Q: How does a binder grip a site that mixes greasy leucines and valines with polar loops? The target is a PglD N-terminal domain-containing protein, possibly just one domain of it.

Target sequence: MKILITGGNSAKALKLLKAFPNHFVLLGDYGDVPSVLTEKYGFASFGTLNKESIAHIFLNFCITESIDCIIPLKEFELEPLAKSAVLFDEYNIQVLLPDAAVIADFIDQDNQAFANFAIFIDGTCIYSTAEIPGKPTHQPLNGIYGYNENSNELKLFTI

Starting 64-residue minibinder: MARYVRAARDAKQRAGEPEEQLDLFIANPVMREAFKKNPFESEEDKREYMRAFLDVLEDLLAAQ

This is the structural model for those sequences.
Amino acid sequence: MKILITGGNSAKALKLLKAFPNHFVLLGDYGDVPSVLTEKYGFASFGTLNKESIAHIFLNFCITESIDCIIPLKEFELEPLAKSAVLFDEYNIQVLLPDAAVIADFIDQDNQAFANFAIFIDGTCIYSTAEIPGKPTHQPLNGIYGYNENSNELKLFTI
Amino acid sequence: MARYVRAARDAKQRAGEPEEQLDLFIANPVMREAFKKNPFESEEDKREYMRAFLDVLEDLLAAQ
């Protein structure tokens, strides 16, 4: 599986690589990116940011690069991609986000600092940095979520 | 991958402390060439990023 993670010019995106040890991860960002290519990771540029064409830019990029799963980490990417997830699925590209109808509930309005993160694919937690607090209440979940151990709150992981 | 992992290994073997290890990793010619186009807004952002990258490479070493 080939995975695209956005916000690739950030330390936070690099910390996600350990969650996907058996997959190639492409770290993408806007503008210039590092000249790094390994058997496990690479970097790519989306070019100049155009907030009016997010879904179009990423669909074309994902098709061209043969991406199987896109994990958007920039807040402005979240709603356009969630709204387009059915279109991406027609090209066998999973958008790893909650449904567009509920995604607003998971956006961190307070810009909180979370100590931990967890990754959900189709309701299954495939990776977490610590035990997930409270009772699981969100099924089926998709996405990367930040949290603190003593909170019942899961918010989408963003950069 | 082998050359990035070697740069991480060399820094680990030569350093007496973690911040020296990071300095040696950043200064490695392989790392300097890989990050010749500097996308970071500050030296602090670059250093934080390179610390995270070193951690990734060390996890790969431990898995071997």

A: It has to cover nonpolar surface without stranding polar groups away from water. All structures and effects on binding here are computed predictions, not measurements. Each design mutates the best so far, called the template.

Q: Binder Y49, in helix 4, rests against target N9, S10 and L14. Is Y49->N likely to harm binding?

A: Yes, likely very harmful. No reliable bound arrangement emerges, suggesting that the starting interface depends on this large ring.

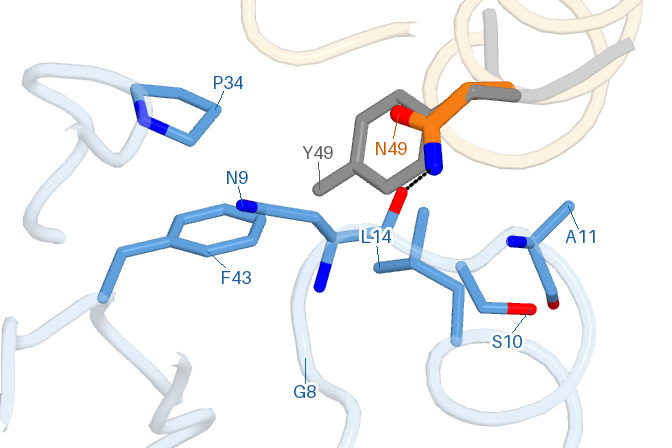
Y49->N near target N9, S10 and L14, with the old side chain gray, the new one orange and target residues blue. Only one of the repeated predictions is pictured each time, with dashes for its possible hydrogen bonds; the description keeps to bonds found in a majority of the models.

Q: Binder Y4, in helix 1, touches target V36. Is the Y4->F variant expected to bind less well than the template?

A: No, comparable binding is predicted, so the template stays. Phenylalanine meets target S35 and V36, and the hydroxyl seems dispensable in this template.

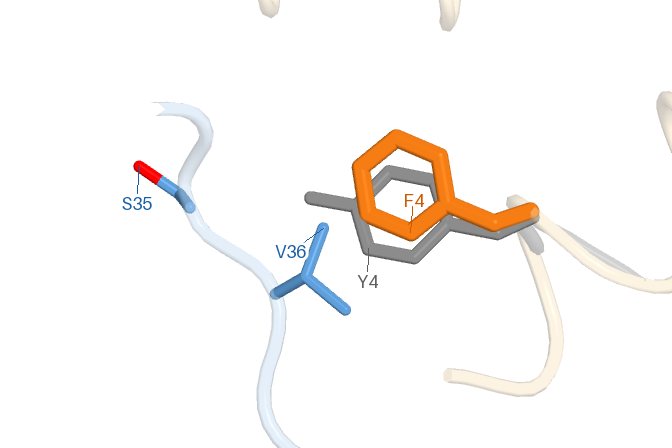
Y4->F beside target S35 and V36, with the old binder overlaid on the new pose.

Q: Good or bad for binding: Y4->I, replacing that same ring against target V36?

A: Neither, by prediction, and Y4 stays. Isoleucine touches target T38 instead, while binder F53 gains target Y41, perhaps an even trade.

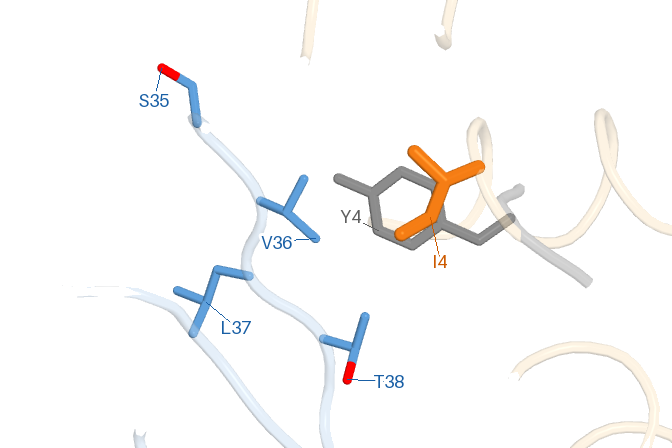
Y4->I beside target S35, V36, L37 and T38.

Q: Binder D45, in helix 4, has no lasting target contact. Is D45->N likely to hurt?

A: No, likely neutral, and it is not kept. Asparagine also stays out of contact. Binder Y49 gains a hydrogen bond to the target G8 backbone and binder F53 meets target Y41, without evident benefit.

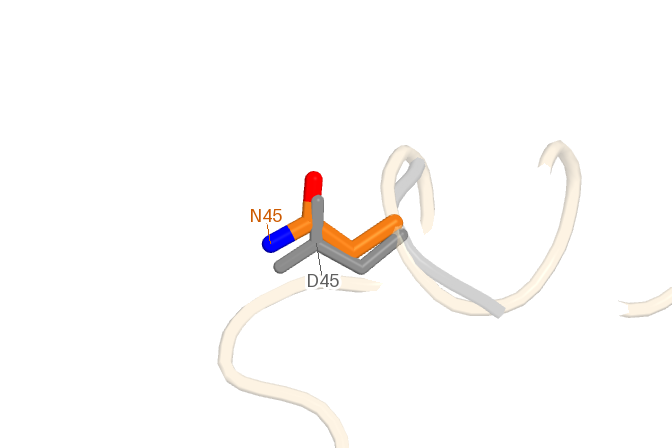
D45->N, with no target residue near enough to show.

Q: Binder loop residue F40 grazes target N9. Is F40->Y predicted to bind less well than the template?

A: No, similar binding is expected, so F40 stays. Tyrosine only brushes target N9 and P34. The same Y49 and F53 contacts appear, but binder L60 loses target Y41.

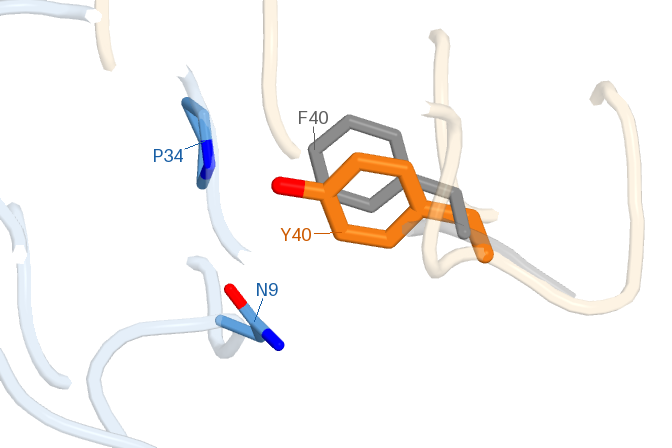
F40->Y near target N9 and P34.

Q: Binder D23, in helix 2, makes no consistent target contact. Good or bad: D23->E?

A: Predicted to be neither, and not kept. Glutamate preserves the charge and finds no partner. Those Y49 and F53 contacts recur, and Y49 also reaches target P34.

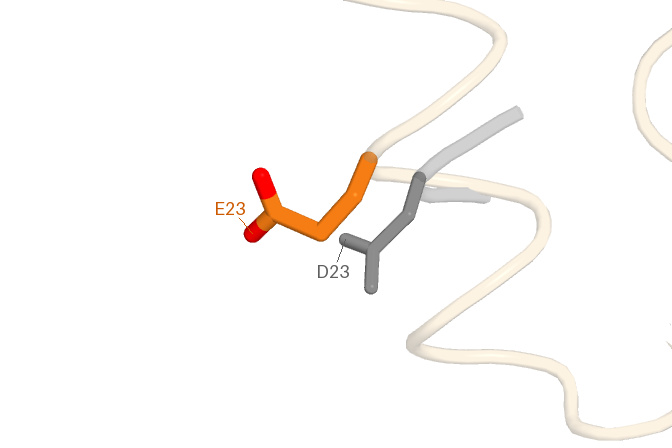
D23->E, with no target residue close enough to draw.

Q: Binder L60, in helix 4, leans on target Y41. Is L60->E likely to be harmful?

A: No, likely very beneficial, and this becomes the template. Glutamate still lies against Y41 and adds a hydrogen bond, suiting a partner with both a ring and a hydroxyl. Binder Y49 and F53 gain the contacts seen with D23->E, which brought no benefit there, so the new bond is the likelier cause.

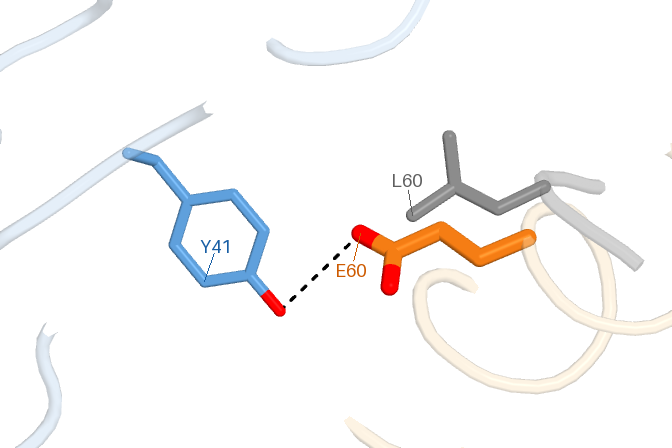
L60->E beside target Y41.

Q: With binder E60 bonded to target Y41, would E60->K be expected to bind less well?

A: Yes, it is predicted to bind much less well, so E60 stays. Lysine loses Y41 and merely skims target K40, although binder M1 picks up Y41. Lysine cannot accept a hydrogen bond as glutamate does, and K40 may repel it.

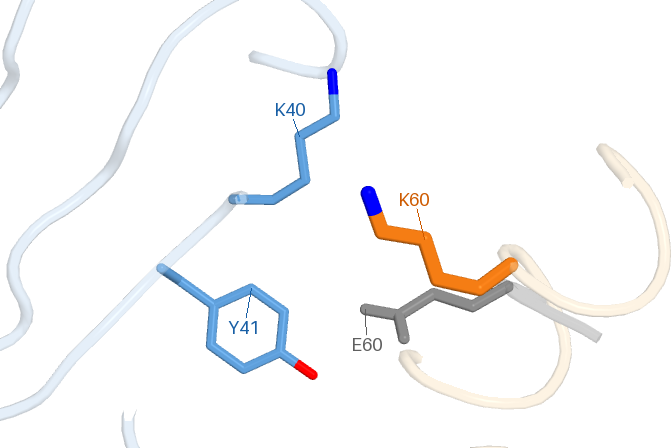
E60->K near target K40 and Y41.

Q: Binder loop residue N38 has no stable target partner. Good or bad: N38->V?

A: Good, by prediction, and it joins the template. Valine nestles against target N9, V33 and P34, plausibly because a compact nonpolar group suits that largely greasy patch. The binder A34 backbone gains a hydrogen bond to target S35 and binder F35 reaches target V36, while binder P39 leaves target N9.

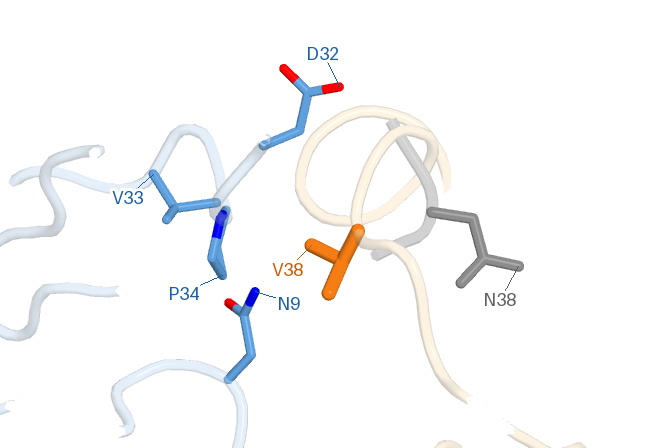
N38->V among target N9, D32, V33 and P34.

Q: Binder E33, in helix 3, just brushes target S35. Is E33->F likely to harm binding?

A: No, likely neutral, leaving the template unchanged. Phenylalanine makes the same glancing contact, probably too little to bury its ring.

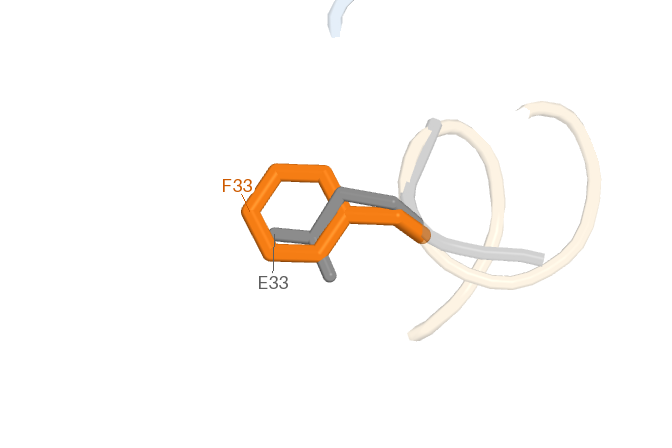
E33->F, with no target residue near enough to show.

Q: Binder E48, in helix 4, grazes target A11. Would E48->K be expected to bind less well?

A: No, comparable binding is expected, and E48 stays. Lysine also grazes A11, whose methyl group presumably favors neither charge.

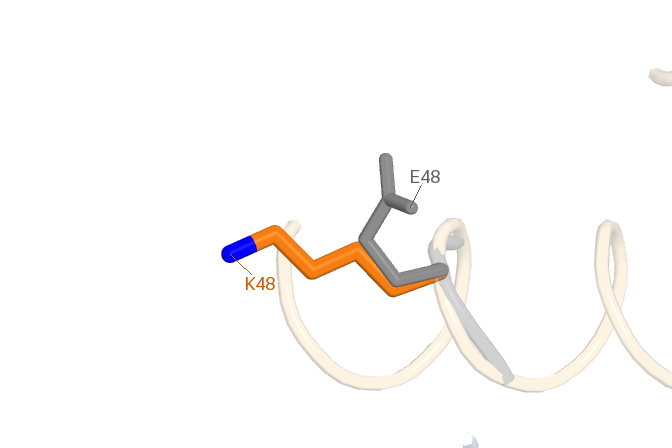
E48->K, with no target residue close enough to draw.

Q: Binder A2, in the N-terminal loop, lacks a steady contact. Good or bad: A2->N?

A: Predicted good, and it is carried forward. Asparagine lightly touches target T38, which binder M1 releases. These contacts do not explain the gain.

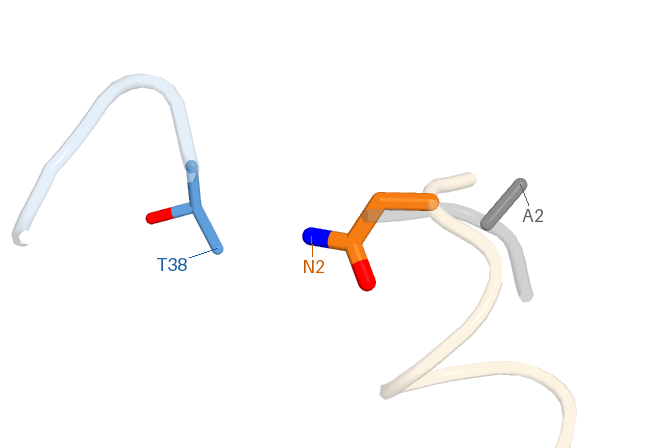
A2->N near target T38.

Q: Binder F40 still only skims target N9. Is F40->P likely to be harmful?

A: Yes, likely harmful, so F40 stays. Proline makes no lasting contact, and binder V38 loses target N9. Since tyrosine is tolerated, losing the aromatic ring or constraining the backbone may reshape this loop.

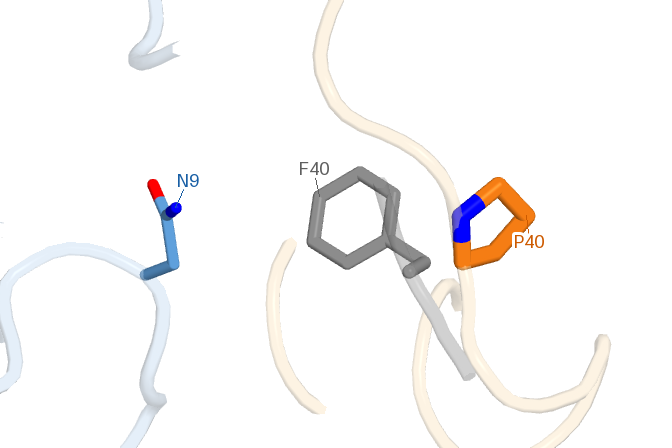
F40->P near target N9.

Q: Binder F53, in helix 4, sits against target L14 and Y41. Is the F53->Y variant expected to bind less well than the template?

A: No, similar binding is predicted, and F53 stays. Tyrosine keeps both contacts and hydrogen-bonds to Y41, but binder E60 loses its bond to that residue and binder V56 its contact with it. One bond seems simply to replace another.

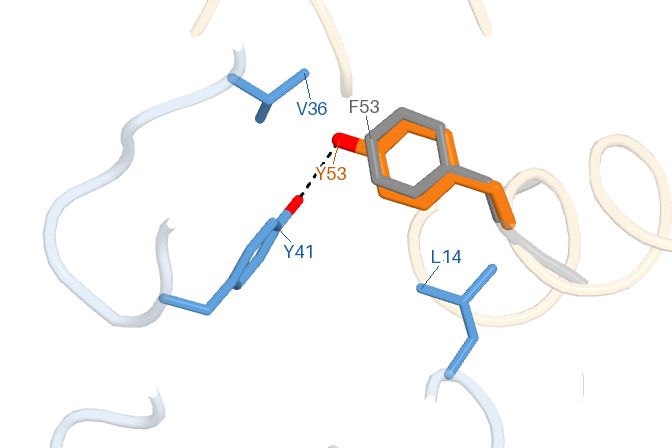
F53->Y among target L14, V36 and Y41.

Q: Binder Y49 now hydrogen-bonds to the target G8 backbone and touches target N9, S10, L14 and P34. Good or bad: Y49->F?

A: Neither, as modelled, so Y49 stays. Phenylalanine keeps N9, S10 and L14, trading G8 and P34 for target F43, while binder V56 loses L14. The hydroxyl apparently adds little.

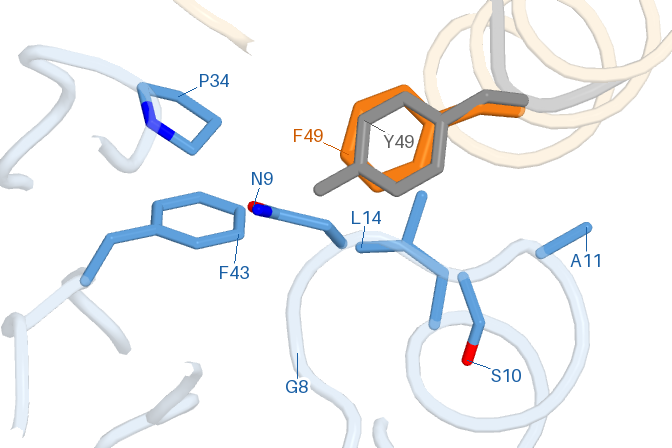
Y49->F near target G8, N9, S10, L14, P34 and F43.

Q: Is Y49->N likely to harm this template, taking the ring from those same contacts?

A: No, likely neutral here, though not kept. Asparagine only hydrogen-bonds to the target N9 backbone. Binder A34 loses a bond to target S35, and binder V56 loses target L14. The mutations accumulated since the start may together anchor the binder well enough to spare the ring.

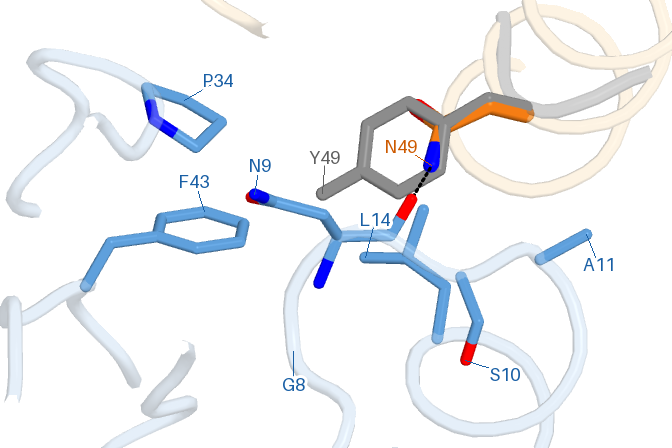
Y49->N near target G8, N9, S10, L14 and P34.

Q: Binder Y4 now hydrogen-bonds to the target S35 backbone and lies against target V36 and T38. Would Y4->I be expected to bind less well than this template?

A: Yes, the predicted binding is weaker, so Y4 stays. Isoleucine keeps only V36, and binder A34 loses a bond to S35. Binder N2 bonds to the target L37 backbone and binder F53 reaches target F43, apparently without compensating. Y4 does more here than at the start, which may be why replacing it now costs something.

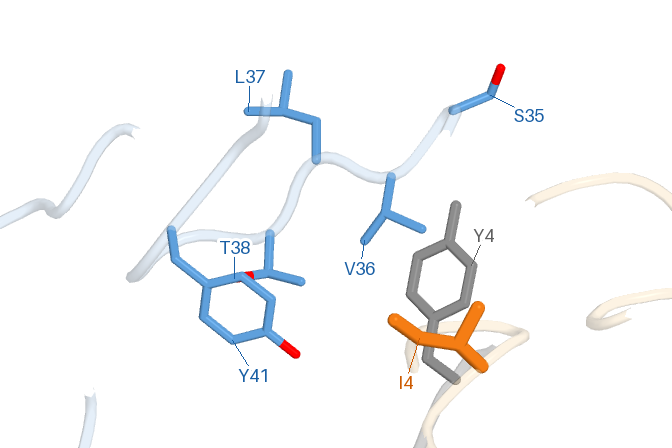
Y4->I near target S35, V36, L37, T38 and Y41.

Q: Which design comes out best?

A: The one carrying L60->E, N38->V and A2->N, predicted to bind far better than the start.

Its sequence: MNRYVRAARDAKQRAGEPEEQLDLFIANPVMREAFKKVPFESEEDKREYMRAFLDVLEDELAAQ

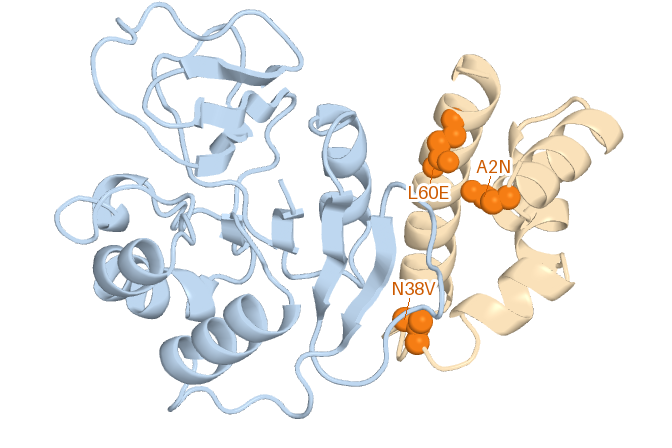
The final complex, with the target pale blue, the binder pale orange and side chains that differ from the start as orange spheres.

Q: What does this target want from a binder?

A: The predictions favor a hydrogen-bond acceptor, glutamate, at binder position 60 facing target Y41, and a compact nonpolar valine at 38 against target V33 and P34. They also favor asparagine at 2, for unclear reasons, and tyrosine at 4 once it engages the target S35 backbone. Binder A34 and F35 line that same target loop, while binder Y49, A52, F53 and V56 cover the surface around target L14. Tyrosine or phenylalanine serves at 49 and 53.

The predictions disfavor lysine at 60, proline at 40, and asparagine at 49 without support elsewhere. Changing charges on the fringe offers little, and a mutation tolerated in one template can be costly in another.